# Varying a nanobody against a Streptomyces monooxygenase

The target is antibiotic biosynthesis monooxygenase from Streptomyces sp. GS7.

Target sequence: MQVMVRYTFRPERVDESVALLHAVHADLERARPRGQRYETCRLDGSGSFPALITSDGDPVAAPHHQLASFHRYLAALSEVCSEQPVATCVDEVGSYRPWETWA

Starting nanobody, numbered sequentially along the chain: QVQLVESGGGLVQAGGSLRLSCAASGFTYSIISMRWYRQAPGKEREWVAAILTRNGKTYYADSVKGRFTISRDNAKNTVYLQMNSLKPEDTAVYYCNVTEMDPGYRLSGYWGQGTQVTVSA

Predicted complex (target, then binder):
């Protein structure tokens, strides 16, 4: 199951928000939760950051909810966002990762 | 209007217990998660525990695992934090945070005013 969550940050809070997201992704790399993908991108240098979250199990119980860094990011959202985050269920149409061995 | 009212804080000796409550009212849409944070003087606010309302799953910071229990009353939109085996390092203002999701899947977070917990040696 996949969910896309679009975060939109105030321009002056982007650097702070990126630092919070880096901490989340660093903890994901350390914990290496099974059955989950978590990708965050920035649209075209804007304040808009879609996150694509894939889970092979219950998305509500997805492993990233264990991370203190994720909850620290959530706590900041009311101050750093210029728009409410929007969560959308999505279907994967295709996936390709050519330049590294995925294991 | 949205209100979050924390209660149950106080002064307690090390090894003691307290039960915090956060009563949530005035929400129009679904509450999807409830969380406790704490902030000690001179420190950043830190996450303590979370409960997801859809399936009741709970999560805890490592510093409180086995000592604290988060729970909710499904009928009242009230979240609790049972704090056992309290230590002086648990001294902080404890804040409730609630996430609401509207029919357009927009997420809003709300904070309570906080309740003081002081644990003496």
């Amino acid at each position: 199951m996949q969910v896309m969550v679009r975060y939109t940050f105030r321009p002056e809070r982007v650097d702070e928000s990126v630092a919070l997201l880096h901490a989340v992704h660093a903890d994901l790399e350390r914990a290496r939760p099974r059955g989950q993908r978590y990708e965050t991108c920035r649209l075209d240098g804007s304040g808009s950051f879609p996150a694509l979250i894939t889970s092979d199990g219950d998305p509500v119980a997805a492993p990233h909810h264990q991370l203190a860094s994720f909850h620290r990011y959530l706590a900041a959202l009311s101050e750093v966002c210029s728009e409410q985050p929007v969560a959308t269920c999505v279907d994967e149409v295709g996936s390709y990762r050519p330049w590294e061995t995925w294991a | 209007q949205v209100q979050l009212v924390e209660s149950g804080g106080g002064l307690v000796q090390a090894g003691g217990s307290l039960r915090l409550s956060c009563a949530a009212s005035g929400f129009t849409y679904s509450i999807i998660s409830m969380r406790w944070y704490r902030q000690a003087p001179g420190k950043e606010r830190e996450w303590v525990a979370a409960i997801l309302t859809r399936n009741g799953k709970t999560y805890y910071a490592d510093s409180v695992k086995g000592r604290f229990t988060i729970s909710r009353d499904n009928a009242k939109n009230t979240v609790y934090l049972q704090m056992n085996s309290l230590k002086p390092e648990d001294t902080a203002v404890y804040y409730c945070n609630v996430t609401e999701m509207d029919p357009g899947y927009r997420l809003s977070g709300y904070w309570g005013q906080g309740t003081q917990v002081t644990v003496s040696a």

All structures and binding changes here are computer predictions, not laboratory measurements.

## Variant 1

The binder's Arg35, in CDR1, rests against the target's helical residues His71 and Leu74. With Arg35 to Val, is predicted binding tightened or loosened?

Greatly loosened, by the look of it, and no reliable pose emerges. Short, branched valine probably cannot reach the surface that arginine covers. The starting design remains the parent sequence.

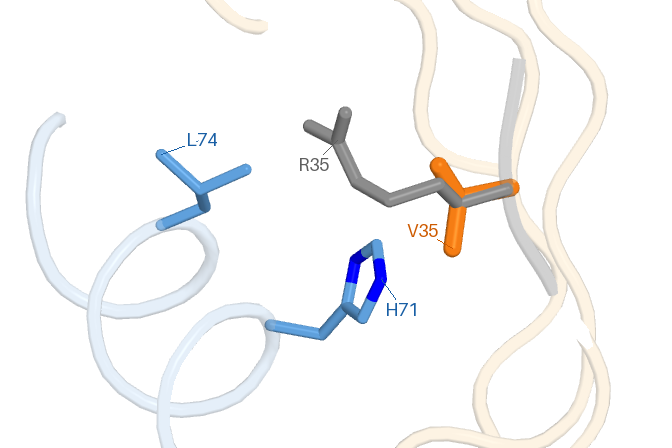
Arg35 to Val overlaid on the parent pose near His71 and Leu74, with the old side chain gray, the new one orange and target residues blue. Dashes in these pictures mark polar contacts in a single prediction; the discussion ignores those that don't recur across predictions.

## Variant 2

Tyr59 in CDR2 lies against the target's His65 and Gln66, while Leu107 in CDR3 touches the target's Pro85 and shares a backbone hydrogen bond with it. Does Tyr59 to Trp with Leu107 to Glu improve predicted binding?

No, it makes it far worse, leaving the placement uncertain. Either the larger ring or a charge beside nonpolar proline could be responsible.

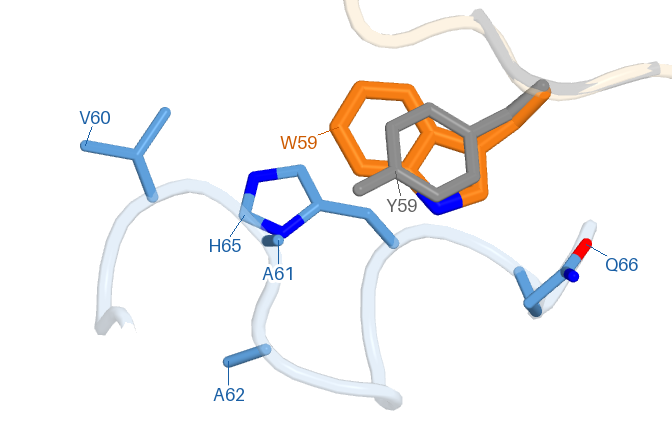
Tyr59 to Trp overlaid on the parent pose near target Ala61, His65 and Gln66.

## Variant 3

What does Leu107 to Lys alone, at that Pro85 contact, do to the modelled strength of the complex?

It weakens it sharply, with no dependable pose. Lysine could form the same backbone bond, so the likely problem is a charged side chain on a nonpolar patch.

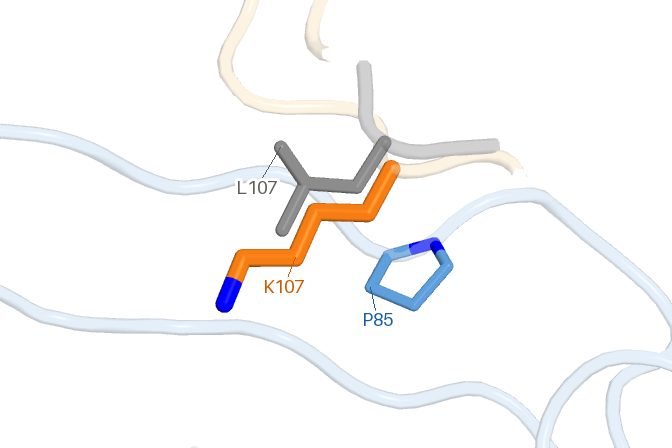
Leu107 to Lys overlaid on the parent pose beside target Pro85.

## Variant 4

Asn55 in CDR2 only grazes the target's Asp58 and Ala61, and Leu107 sits on its Pro85. How does Asn55 to Lys with Leu107 to Met affect predicted affinity?

It increases, and this becomes the parent sequence. Lys55 finds no lasting partner, while Met107 keeps both the backbone bond and the packing. Flexible, nonpolar methionine plausibly suits proline, but the contacts do not explain the gain or show which mutation supplies it.

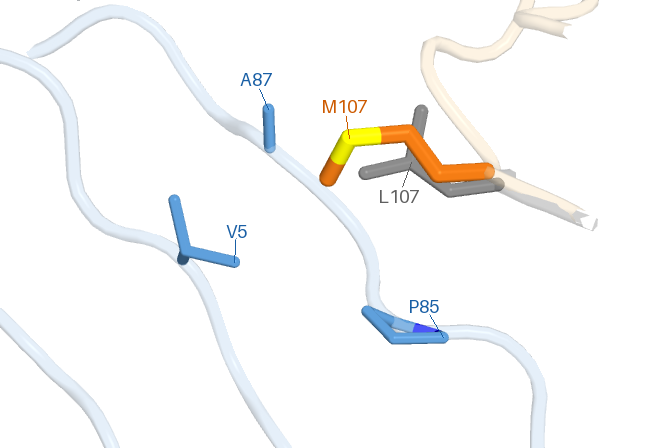
Leu107 to Met near target Val5, Pro85 and Ala87.

## Variant 5

Arg54 in CDR2 forms a salt bridge with the target's Asp58. Tyr59 now hydrogen bonds to the target's Ala61 backbone besides touching His65 and Gln66. Tyr105 in CDR3 lies on the target's strand residue Ala87, bonded backbone to backbone. With Arg54 to Glu, Tyr59 to Val and Tyr105 to Arg, is modelled binding tighter or looser?

Much looser, with no convincing pose. Glutamate may repel Asp58, though the other two mutations could also contribute.

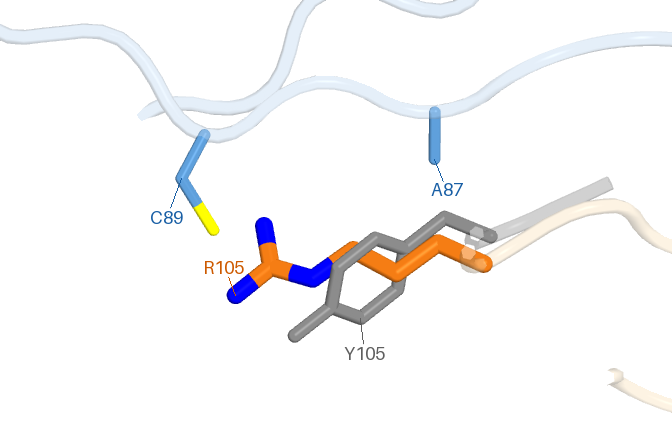
Tyr105 to Arg overlaid on the parent pose near target Ala87 and Cys89.

## Variant 6

Arg54 pairs with the target's Asp58, and Met107 covers its Pro85. Does Arg54 to Asp with Met107 to Ala improve predicted binding?

No, it is far worse, and the binder cannot be placed reliably. Facing like charges and reduced proline packing are both plausible causes.

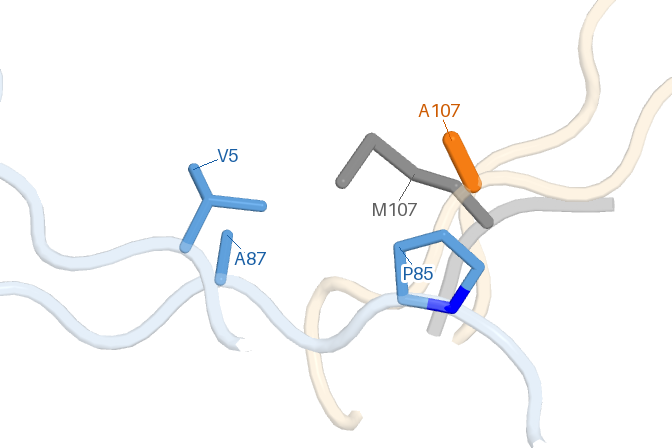
Met107 to Ala overlaid on the parent pose near target Val5, Pro85 and Ala87.

## Variant 7

Ala50 in CDR2 brushes the target's His71, while Arg54 holds the Asp58 salt bridge. What does Ala50 to Gly with Arg54 to Asn do to the computed strength of the complex?

It weakens it greatly. Gly50 has no stable contact, and Asn54 merely skims the target's Val60. Elsewhere, the binder's Arg35 loses its packing on His71 and Tyr105 its packing on Ala87. Removing the salt bridge may loosen the whole interface, although glycine's flexibility could too.

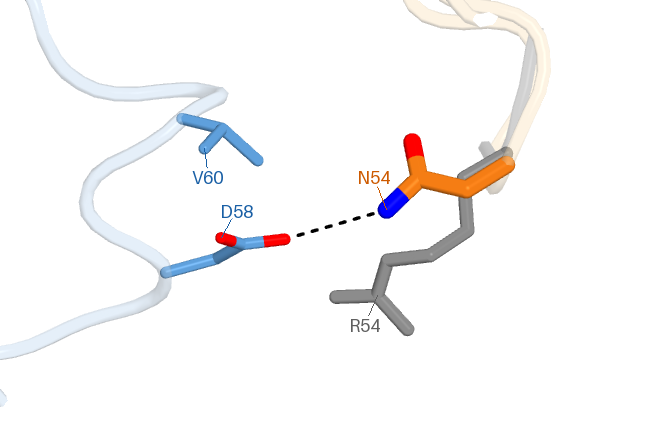
Arg54 to Asn near target Asp58 and Val60.

## Variant 8

In CDR2, Lys55 has no regular partner, Lys57 grazes the target's Ala61, and Tyr59 bonds to that residue's backbone while touching His65 and Gln66. How do Lys55 to Arg, Lys57 to Val and Tyr59 to Phe affect expected affinity?

It increases, and all three enter the parent sequence. Arg55 adds a second salt bridge to the target's Asp58 and leans on Val60. Val57 packs against Ala61. Phe59 gives up the hydrogen bond but touches Ala61, His65 and Gln66. Better charge pairing and nonpolar cover of this target loop probably help, though no single mutation can be credited.

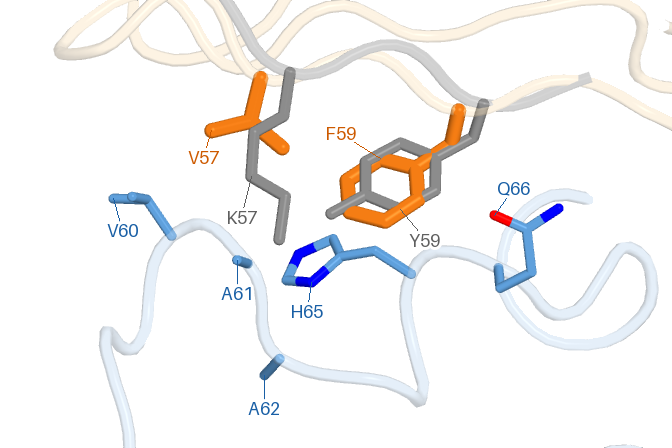
Tyr59 to Phe and Lys57 to Val near target Val60, Ala61, His65 and Gln66.

## Variant 9

Leu52 in CDR2 touches the target's Val60 and His65, Arg55 engages Asp58 and Val60, and Phe59 spans Ala61, His65 and Gln66. With Leu52 to Ile, Arg55 to Ile and Phe59 to Trp, is predicted binding tightened or loosened?

Loosened considerably, and the binder adopts a different pose. Ile52 keeps only His65, Ile55 moves to the target's Leu77 and Gln84, and Trp59 lands on its Val3, Pro59 and Val60. Lost charge and altered shapes may together spoil the original fit.

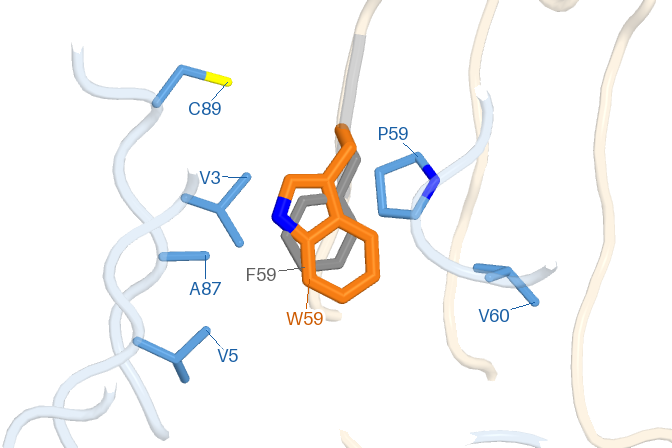
Phe59 to Trp, with the old binder overlaid on the new pose, near target Val3, Pro59 and Val60.

## Variant 10

Does Arg55 to Gln, at the contact with the target's Asp58 and Val60, improve modelled binding?

No, it makes it far worse, with no trustworthy pose. Neutral glutamine cannot form the salt bridge, which likely matters in this parent sequence. That may not be the whole reason, since earlier designs docked without a bridge from this position.

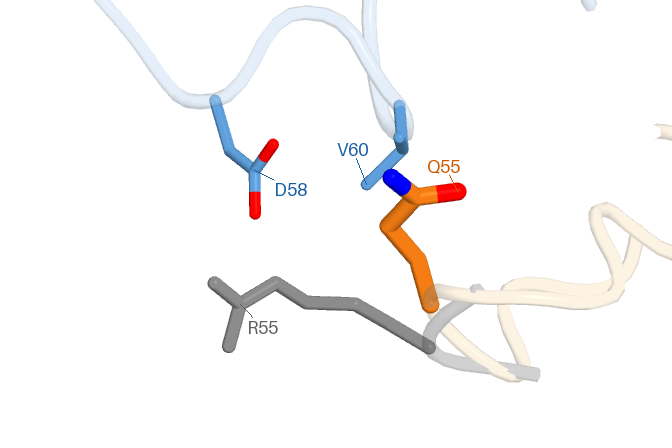
Arg55 to Gln overlaid on the parent pose near target Asp58 and Val60.

## Variant 11

Leu52 meets the target's Val60 and His65, Val57 its Ala61, and Arg106 in CDR3 its Gln84. What do Leu52 to Thr, Val57 to Glu and Arg106 to Leu do to the predicted complex?

They weaken it severely, and the pose is unresolved. Threonine offers less nonpolar surface, glutamate brings negative charge toward the Asp58 loop, and leucine may suit polar Gln84 poorly. Their effects cannot be separated.

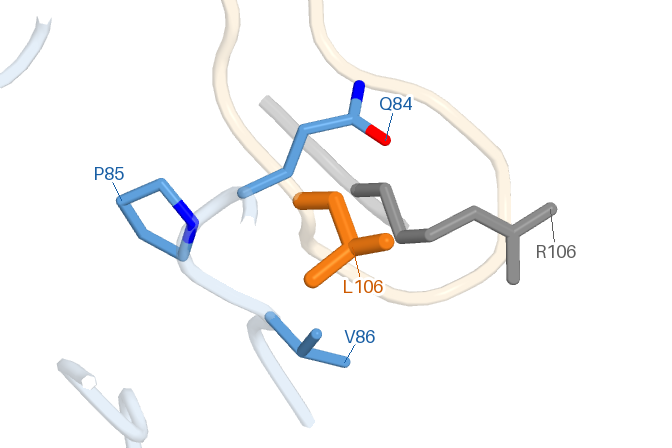
Arg106 to Leu overlaid on the parent pose near target Gln84, Pro85 and Val86.

## Variant 12

Tyr105 packs against the target's Ala87 and shares a backbone hydrogen bond with it. How does Tyr105 to Gln affect computed affinity?

It increases, and Gln105 joins the parent sequence. Both interactions persist, so the ring appears unnecessary, as fits a contact made partly through the backbone. The contacts do not reveal why glutamine does better.

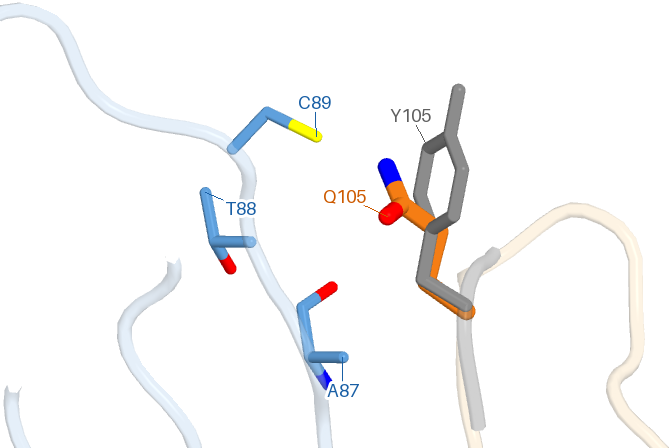
Tyr105 to Gln beside target Ala87, Thr88 and Cys89.

## Variant 13

Arg55 engages the target's Asp58 and Val60, Phe59 its Ala61, His65 and Gln66, and Gln105 its Ala87. With Arg55 to Ser, Phe59 to Leu and Gln105 to Ala, is expected binding tighter or looser?

Far looser, without a credible pose. Given variant 10, losing Arg55 may be enough, but the smaller side chains at the other positions could add to the cost.

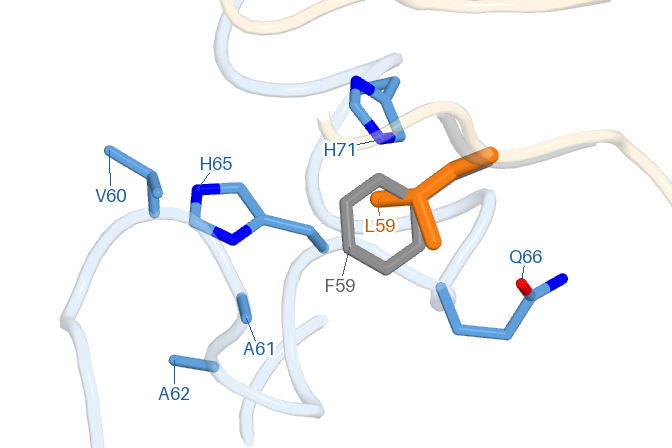
Phe59 to Leu overlaid on the parent pose near target Ala61, His65 and Gln66.

## Variant 14

Arg35 lies on the target's His71 and Leu74, while Arg54 pairs with Asp58 and touches Val60. Does Arg35 to Ile with Arg54 to Val improve predicted binding?

No, it is much worse, and docking is uncertain. Isoleucine probably shares valine's limited reach at position 35, and Val54 cannot form a salt bridge.

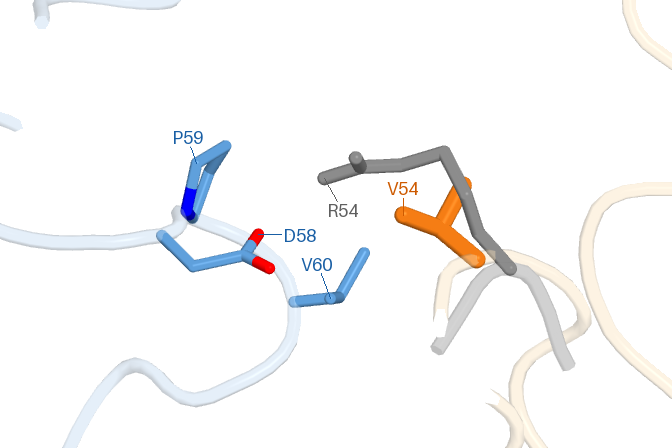
Arg54 to Val near target Asp58, Pro59 and Val60.

## Variant 15

Phe59 covers the target's Ala61, His65 and Gln66. What does Phe59 to Lys do to the modelled strength of the complex?

It weakens it greatly. Lys59 still reaches His65 and Gln66 but loses Ala61. The binder's Arg54 also loses its salt bridge to Asp58, and Arg55 no longer packs there. This suggests that the ring helps seat the rest of CDR2.

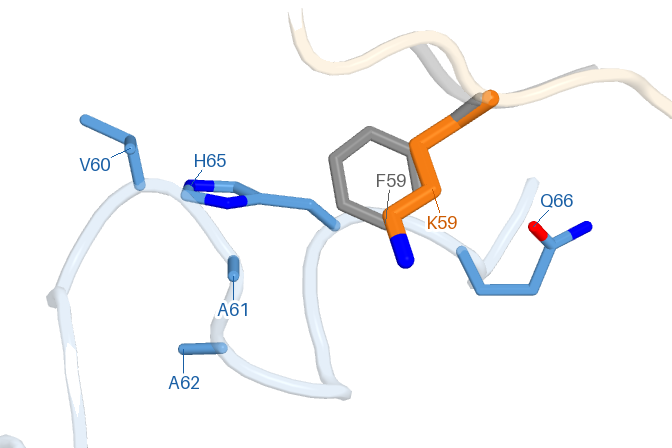
Phe59 to Lys near target Ala61, His65 and Gln66.

## Variant 16

Ala50 brushes the target's His71, Gln105 bonds to its Ala87, and Gly109 in CDR3 grazes its Ser78. How do Ala50 to Lys, Gln105 to Arg and Gly109 to Tyr affect predicted affinity?

It falls steeply, and no reliable pose remains. Large side chains at two formerly tiny positions may crowd the target's helix, though Arg105 could also be at fault.

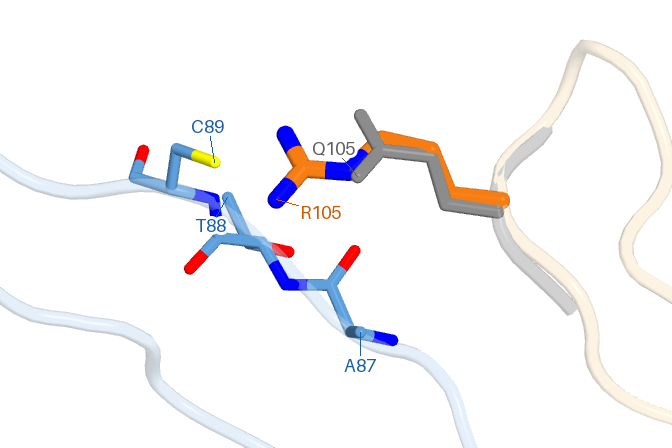
Gln105 to Arg overlaid on the parent pose beside target Ala87, Thr88 and Cys89.

## Variant 17

Ala50 sits near the target's His71, Leu52 on Val60, and Phe59 on Ala61, His65 and Gln66. With Ala50 to Pro, Leu52 to Lys and Phe59 to Val, is computed binding tightened or loosened?

Greatly loosened, with the placement again unclear. Proline may distort the backbone, lysine puts charge beside nonpolar Val60, and valine lacks the ring. Any of these could account for it.

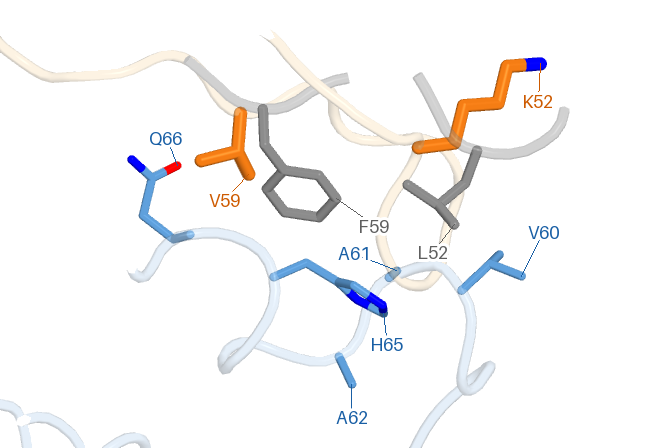
Phe59 to Val and Leu52 to Lys overlaid on the parent pose near target Val60, Ala61, His65 and Gln66.

## The resulting design

Variant 12 is the best overall, with a confidently modelled interface and far better predicted binding than the start. It carries Asn55 to Arg, Lys57 to Val, Tyr59 to Phe, Tyr105 to Gln and Leu107 to Met.

Final sequence: QVQLVESGGGLVQAGGSLRLSCAASGFTYSIISMRWYRQAPGKEREWVAAILTRRGVTFYADSVKGRFTISRDNAKNTVYLQMNSLKPEDTAVYYCNVTEMDPGQRMSGYWGQGTQVTVSA

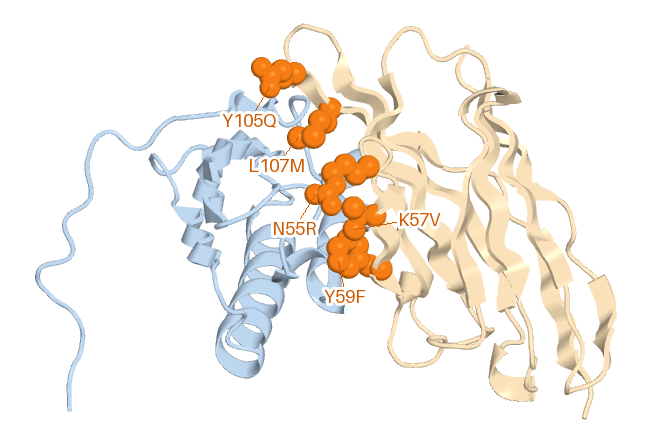
The final complex, with the target pale blue, the binder pale orange and side chains that differ from the start as orange spheres.

## What the target wants

At the target's Asp58 to Ala61 loop, the predictions favor arginines at binder positions 54 and 55, with nonpolar Leu52 and Val57 alongside. Binder position 59 does best with a Phe or Tyr ring against His65 and Gln66.

The target's helical surface appears to want the long Arg35 on His71 and Leu74. The binder's framework residues Tyr37, Trp47 and Trp111 pack nearby, Glu44 pairs with the target's Arg72, and Tyr60 bonds to its Gln66, though none of these was varied.

In CDR3, the predictions favor backbone bonds from binder positions 105 and 107 to the target's Ala87 and Pro85, with Gln at 105 and nonpolar Met or Leu at 107. The binder's Arg106 and Ser108 engage the target's Gln84.

Single mutations argue against Val35, Gln55, Lys59 and Lys107 in the binder. Replacing Arg54, Leu52 or Ala50, or putting Trp at 59 or Arg at 105, also looks unfavorable, but that evidence comes only from combined mutations.